The target is a bacterial glycerol-3-phosphate cytidyltransferase, an enzyme that makes CDP-glycerol. Its site is a mixed surface of helices, strands and loops, where charged side chains surround a small hydrophobic patch. The binder is a 115-residue nanobody, numbered sequentially along its chain rather than by an antibody scheme. All structures and binding effects here are computational predictions, with no experimental measurement behind them.

Target sequence: MKKYRVGYTTGVFDMFHVGHLNILRKAKEQCDYLIVGVSTDELVREYKNKTPIIPFEERSEIVRSIDCVDKVIPQVNRDKYEAWKELKFDVMFVGDDWKGKPLFMKVEDDFRKVGVEVVYFPYTKDTSSTILREKLSVL

Starting binder: QVQLQESGGGLVQAGGSLRLSCAVSGILSDRLDMYWYRQAPGKQRELVAIITESNTIYYADSAKGRFTISRDNTKNTVYLQMDNLKPEDTAVYYCNAQEGKSSYWGQGTQVTVSS

Co-folded model of the target and the binder:
């Protein structure tokens, strides 16, 4: 029995690499069932002002193929509480680059009220999508 | 086994309407997250609308205010009502169903909007 029944994590998962895989594996180590929200192209454009290299349908298919992922859903907005109302997860896993930020302090507070924990993972910078995009821009 | 069959495409003048259907067999449609995508020649396939198994609905910006996704559980069918069609809506429209890790696609239906 793992610590949580249902876990939830989100991401763009553009140009899927081992950093993405490691986060998903760490999340699955703590929950029996892992739901992954994959950001739509429109959502990414809205808050990052960039279009992902790999389109949403393909990013979702890749993530769905990962052994430790149990379900993929579209992430169409950043409202974590609305996602919880639909999915009823027990824990949300987040990269620790968000720890202490006002947005996620509110998320923690809202989730405490409904018995949902927020767990932060170490962020790996060596193989991030930002680094890969920089490498592609000088080819 | 799960199968999807789109229908309702065709030629329509700008400003007109079409209703696309995605008939589902092999599983009840209310156990599925259902998607509509479209793909114009030479372009990437783009998301149009989503209806989740819990009936949460999302529309891409290109579809908001003009398109409506719905599910009829008695007919095991998902619909895309397209109103006020524009030439830019010309594409092959595909329905897609997601069941956990499984993904199913229809063969697509052509929509052509003339000016």

At the start, binder Tyr35 and Ile50 cover the patch formed by target Phe56 and Pro74. CDR2 reaches target Glu42, Lys71 and Glu86, CDR3 lies by target Arg64, and the framework rests on target Glu57. Each mutant is compared with the reference, the best design up to that point.

## Mutant 1: position 56

Binder threonine 56, in CDR2, is swapped to histidine. The threonine hydrogen-bonds to target Glu86. Introducing histidine leaves the predicted affinity about the same, and the reference stands. The ring rests against Glu86 without the hydrogen bond, while binder Asp33 gains a salt bridge to target Lys71. The lost bond may be dispensable, or offset by these contacts.

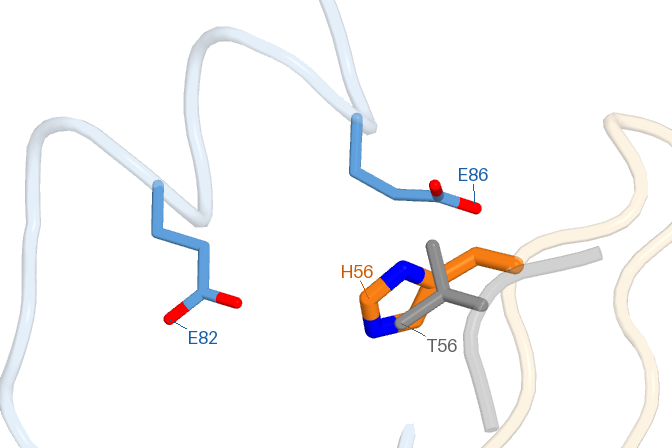
Threonine 56 to histidine near target Glu82 and Glu86, with the old side chain gray, the new one orange and target residues blue. The close-ups each come from a single predicted structure, whose polar contacts are dashed; the text counts only contacts that most of the models share.

## Mutant 2: position 52

The swap is threonine 52 to serine, at a CDR2 residue that both hydrogen-bonds to and packs against target Glu86. The modelled interaction roughly keeps the strength of the reference, which is retained. Serine preserves the bond but not the packing, suggesting that threonine's methyl group adds little.

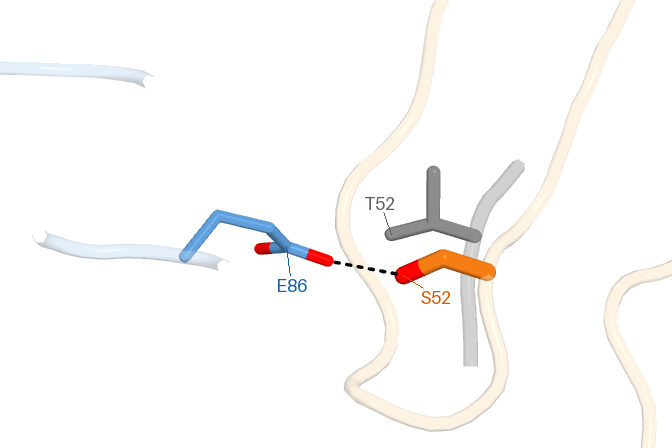
Threonine 52 to serine beside target Glu86.

## Mutant 3: positions 58, 100 and 101

This mutant combines tyrosine 58 to glutamate, glycine 100 to alanine and lysine 101 to leucine. In CDR2, Tyr58 hydrogen-bonds to target Glu42 and packs on Val76. In CDR3, Gly100 only grazes the target, while Lys101 bonds to the backbone of target Arg64, Ile66 and Val69.

The result is probably a far worse binder, with no reliably modelled pose. Glutamate could repel Glu42, and leucine cannot donate lysine's hydrogen bonds, but no single swap can be blamed.

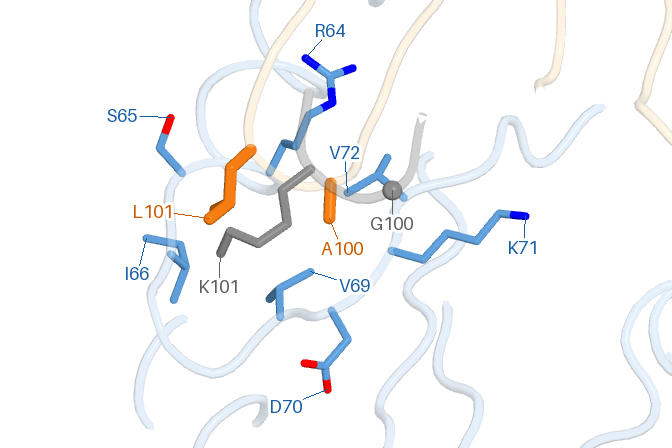
Lysine 101 to leucine and glycine 100 to alanine, laid onto the earlier pose by target Arg64, Ile66, Val69 and Asp70.

## Mutant 4: positions 50, 53 and 98

The swaps are isoleucine 50 to serine, glutamate 53 to tryptophan and glutamine 98 to aspartate. In CDR2, Ile50 packs on target Pro74 and Glu53 pairs with target Lys71; in CDR3, Gln98 hydrogen-bonds to target Arg64. The predicted effect is strongly unfavorable, and the binder's placement becomes uncertain. Giving up a hydrophobic contact and a salt bridge together could explain this, although the aspartate may also contribute.

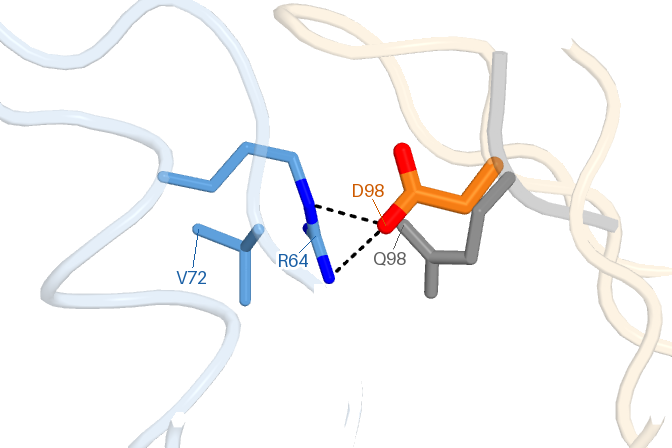
Glutamine 98 to aspartate near target Arg64 and Val72.

## Mutant 5: positions 50, 56 and 100

Here the binder changes isoleucine 50 to tryptophan, threonine 56 to leucine and glycine 100 to valine. The first touches target Pro74, the second bonds to Glu86, and the third skims Arg64 and Asp70 to Val72. The set seems to hurt predicted binding, and no dependable pose emerges. All three side chains grow, so crowding is a plausible cause.

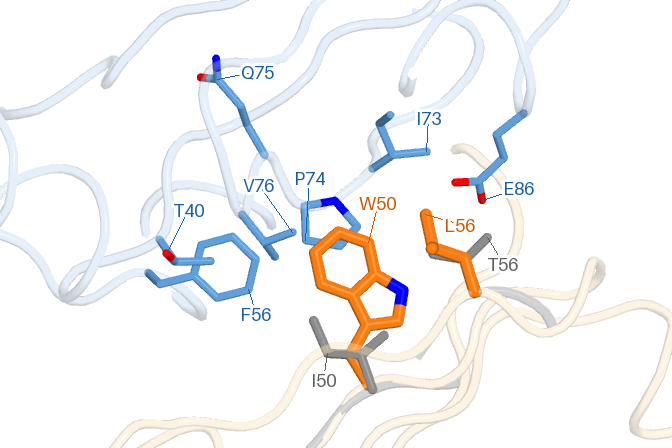
Isoleucine 50 to tryptophan and threonine 56 to leucine, laid onto the earlier pose near target Phe56, Pro74, Val76 and Glu86.

## Mutant 6: positions 52, 53 and 100

This mutant carries threonine 52 to asparagine, glutamate 53 to aspartate and glycine 100 to histidine. Thr52 bonds to target Glu86, Glu53 pairs with target Lys71, and Gly100 makes only marginal contact. Introducing the three lowers the predicted affinity and leaves the pose unresolved. The shorter aspartate may struggle to reach Lys71, but its effect is not isolated.

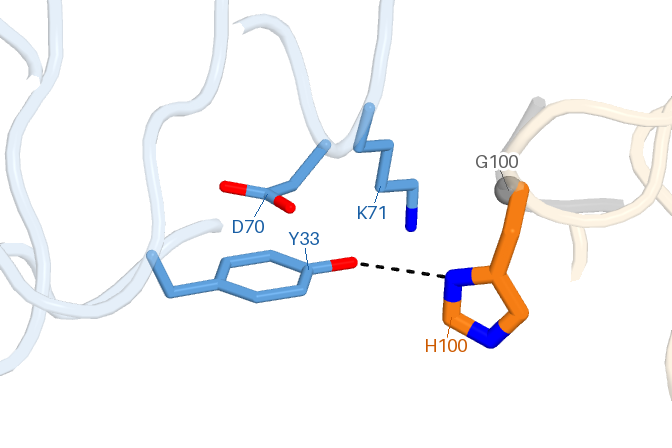
Glycine 100 to histidine near target Tyr33, Asp70 and Lys71.

## Mutant 7: positions 35, 52 and 102

The swaps are tyrosine 35 to glycine, threonine 52 to serine and serine 102 to tryptophan. Tyr35, in CDR1, covers target Phe56 and Pro74, Thr52 bonds to Glu86, and Ser102, in CDR3, brushes Arg64. The computed interaction loses much of its strength against the reference and has no trustworthy pose. Serine 52 was tolerated alone, so suspicion falls on the missing aromatic ring, the bulky tryptophan, or both.

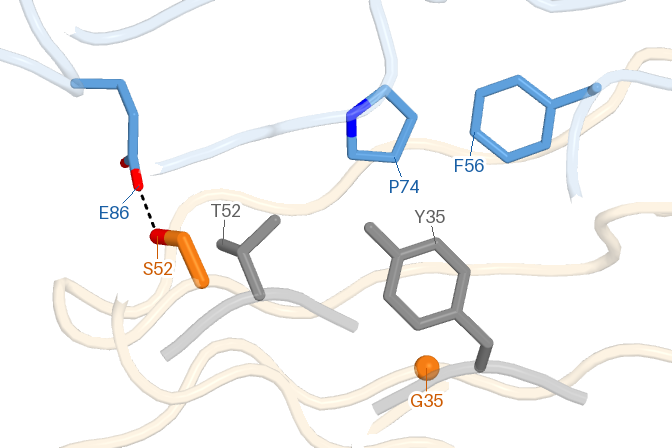
Threonine 52 to serine and tyrosine 35 to glycine, with target Phe56, Pro74 and Glu86.

## Mutant 8: position 103

Serine 103, a CDR3 residue in faint contact with target Arg64, is swapped to tyrosine. This is probably a worse binder, and it cannot be placed with confidence. The serine's sparse contacts do not explain the loss; a large ring may simply fit poorly here.

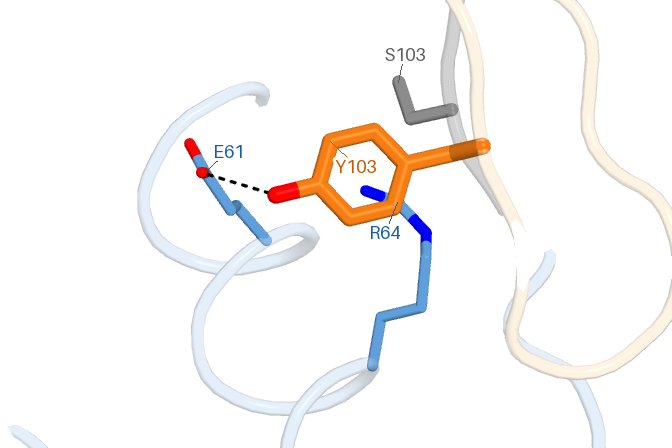
Serine 103 to tyrosine near target Glu61 and Arg64.

## Mutant 9: position 52

The swap is threonine 52 to histidine, replacing a hydrogen bond and packing contact with target Glu86. No clear effect on binding is predicted, and the starting design remains the reference. His52 packs on target Pro74 instead, while binder Tyr35 leaves target Phe56 and binder Glu53 loses its bridge to Lys71. The new packing may compensate, and neither bond appears essential in this setting.

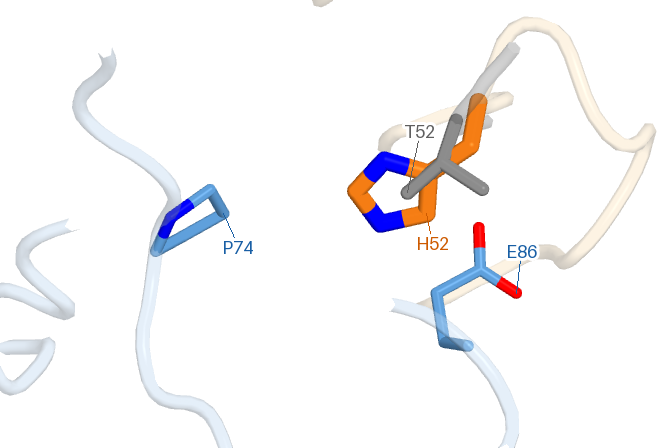
Threonine 52 to histidine with target Pro74 and Glu86.

## Mutant 10: position 29

Serine 29, in CDR1, has no persistent target contact and is swapped to phenylalanine. The swap seems to help predicted binding greatly, and this mutant becomes the reference.

Phe29 makes no persistent contact either, but the pose shifts. Binder Asp33 pairs with target Lys71, binder Leu47 replaces Tyr37 against target Glu57, and binder Ile50 moves from target Pro74 to Phe56, which Tyr35 releases. The gain is presumably indirect, perhaps through the shape of CDR1.

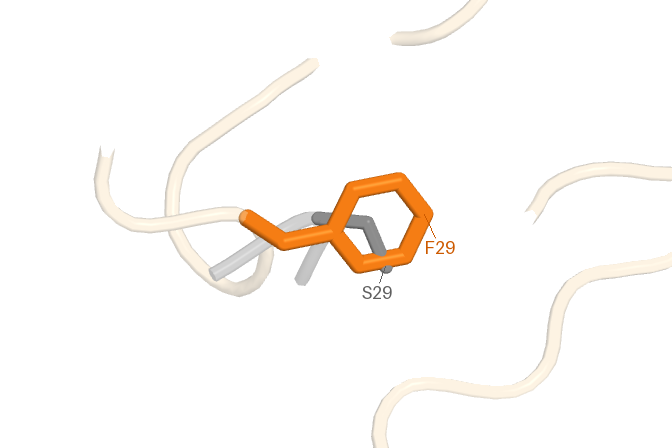
Serine 29 to phenylalanine, with the old binder laid onto the new pose and no target residue close enough to draw.

## Mutant 11: positions 58, 98 and 100

The swaps are tyrosine 58 to histidine, glutamine 98 to threonine and glycine 100 to histidine. In the current pose, Tyr58 packs on target Thr40, Phe56, Glu57 and Pro74 and bonds to Glu57. Gln98 grazes target Arg64, and Gly100 grazes Tyr33, Asp70 and Lys71. Introducing the three raises the predicted affinity, and all are carried into the new reference.

The pose shifts again. His58 hydrogen-bonds to target Thr40 and Glu42 and packs on Val76. His100 bonds to target Tyr33 and pairs backbone to backbone with Val72, while Thr98 still only grazes Arg64. Binder Tyr35 and Tyr37 regain their original partners, binder Arg45 pairs with target Glu57, and the Asp33 bridge and Leu47 contact disappear. The added hydrogen bonds plausibly help, but credit cannot be divided, and His100 also appeared in the unfavorable mutant 6.

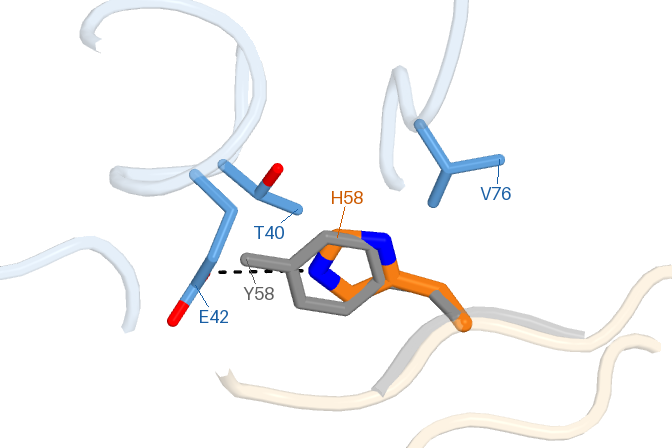
Tyrosine 58 to histidine by target Thr40, Glu42 and Val76, with the old binder laid onto the new pose.

## Mutant 12: position 102

Serine 102, lightly touching target Arg64, is swapped to leucine. The modelled interaction is far weaker than that of the reference. Leucine makes no more contact than serine did. Elsewhere, binder Ser54 stops packing on target Glu86, binder Lys101 stops packing on Val69, and binder Asp61 loses a salt bridge to target Arg45. A hydrophobic side chain here may unsettle CDR3 and the seating of the whole binder.

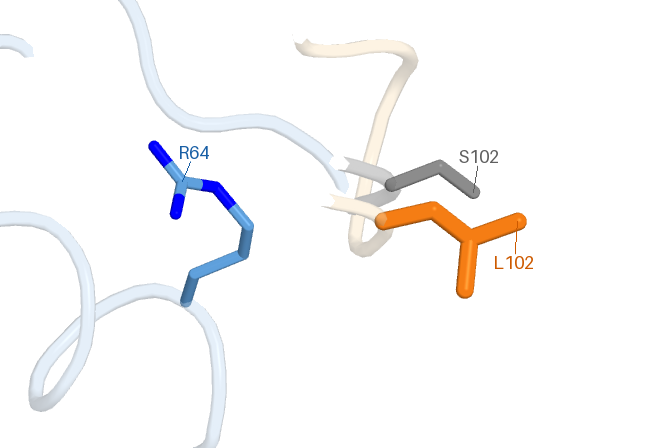
Serine 102 to leucine beside target Arg64.

## Mutant 13: position 99

The swap is glutamate 99 to tryptophan, at a CDR3 position without lasting target contact. The mutant is probably a worse binder. Tryptophan does not engage the target either, so contacts offer no explanation.

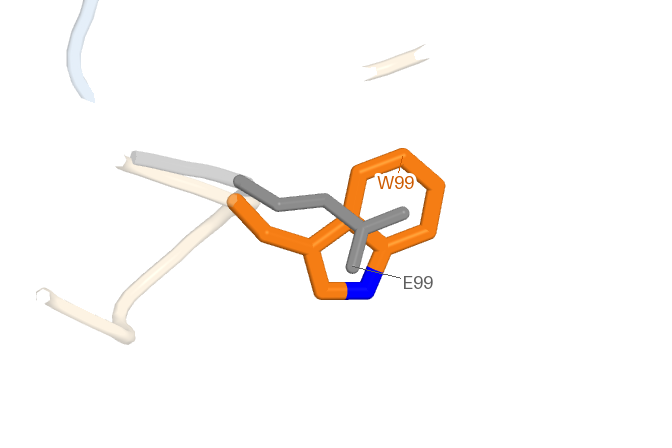
Glutamate 99 to tryptophan, with no target residue close enough to draw.

## Mutant 14: position 98

Threonine 98, at the fringe of target Arg64, is swapped to aspartate. The prediction is strongly unfavorable, with no reliable pose. A nearby arginine might seem to invite an acid, yet both mutants containing Asp98 fare badly. The carboxylate may lose contact with water without finding a well-placed partner.

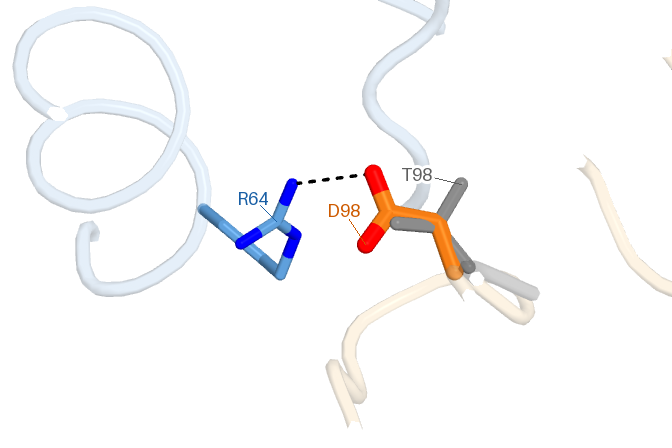
Threonine 98 to aspartate near target Arg64.

## Mutant 15: position 28

Leucine 28, a CDR1 residue with no stable target contact, is swapped to asparagine. The change seems neutral for predicted binding and is not kept. Asparagine also stays off the target, and the position appears to tolerate either chemistry.

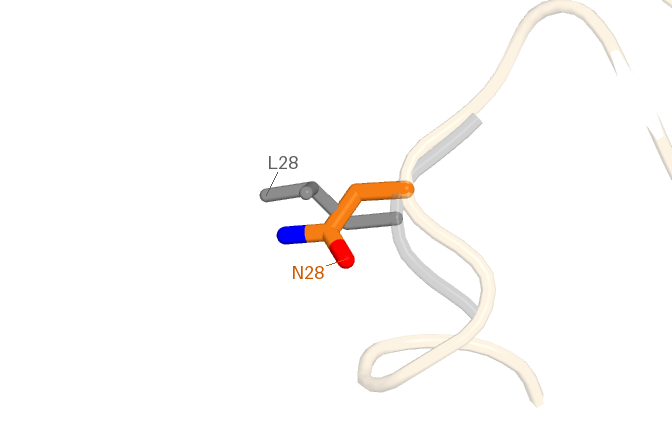
Leucine 28 to asparagine, with no target residue close enough to draw.

## Mutant 16: position 102

The swap is serine 102 to asparagine, again at the edge of target Arg64. Introducing it roughly maintains the predicted affinity, so the reference is unchanged. Contact with Arg64 stays marginal. Set beside leucine, this suggests that the position prefers a small polar side chain.

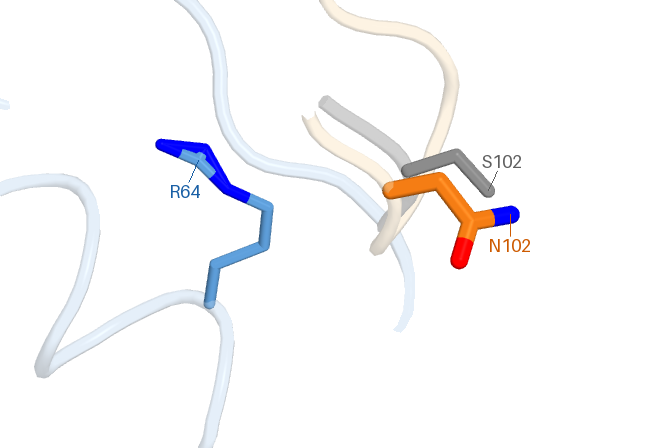
Serine 102 to asparagine beside target Arg64.

## Mutant 17: position 33

Binder aspartate 33, in CDR1, is swapped to asparagine. It skims target Ile73 and Pro74 and no longer pairs with Lys71. The modelled interaction gains strength over the reference, and the swap is kept. Asn33 adds only a faint contact with target Val72. Removing an unpaired charge beside nonpolar residues is a likely reason for the gain.

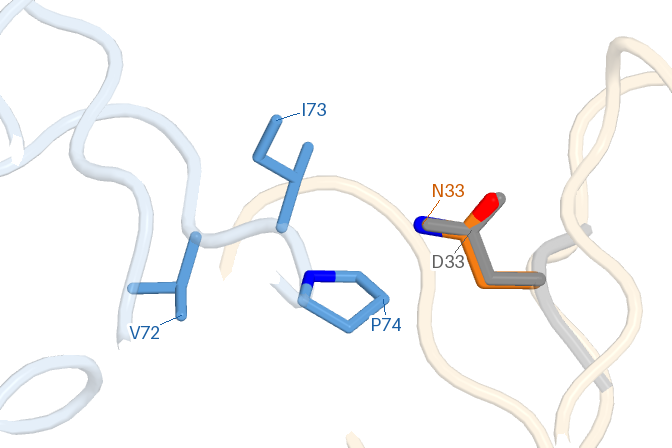
Aspartate 33 to asparagine near target Val72, Ile73 and Pro74.

## What the target favors

Mutant 17 is the best design overall, with a confidently modelled interface and far better predicted binding than the start. It carries Phe29, Asn33, His58, Thr98 and His100.

Final binder: QVQLQESGGGLVQAGGSLRLSCAVSGILFDRLNMYWYRQAPGKQRELVAIITESNTIHYADSAKGRFTISRDNTKNTVYLQMDNLKPEDTAVYYCNATEHKSSYWGQGTQVTVSS

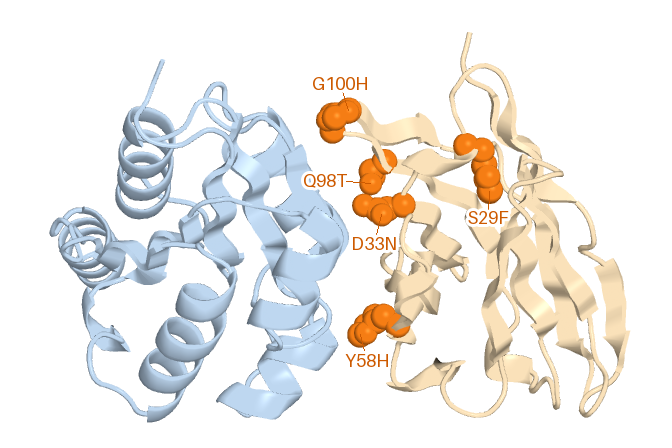
The final complex, with the target pale blue, the binder pale orange and side chains that differ from the start as orange spheres.

The predictions favor a hydrophobic center, with binder Tyr35 and Ile50 on target Phe56 and Pro74, ringed by matched polar groups. Binder His58 bonds to target Glu42, the hydroxyls of Ser54 and Thr56 meet target Glu86, and Glu53 pairs with target Lys71. In CDR3, His100 engages target Tyr33 and Val72, and Lys101 donates hydrogen bonds to the backbone of target Ile66 and Val69. The framework contributes too: binder Tyr37, Arg45 and Trp105 meet target Glu57, Gln44 bonds to target Glu58, and Asp61 pairs with target Arg45. These roles rest mostly on modelled contacts and combined swaps.

Single swaps give firmer guidance. The predictions favor phenylalanine at binder position 29, neutral asparagine at 33 in the final pose, and a small polar residue at 102, while positions 28, 52 and 56 allow some variation. They argue against aspartate at 98 and against large hydrophobic or aromatic side chains at 99, 102 and 103, even though these positions make little or no contact with the target.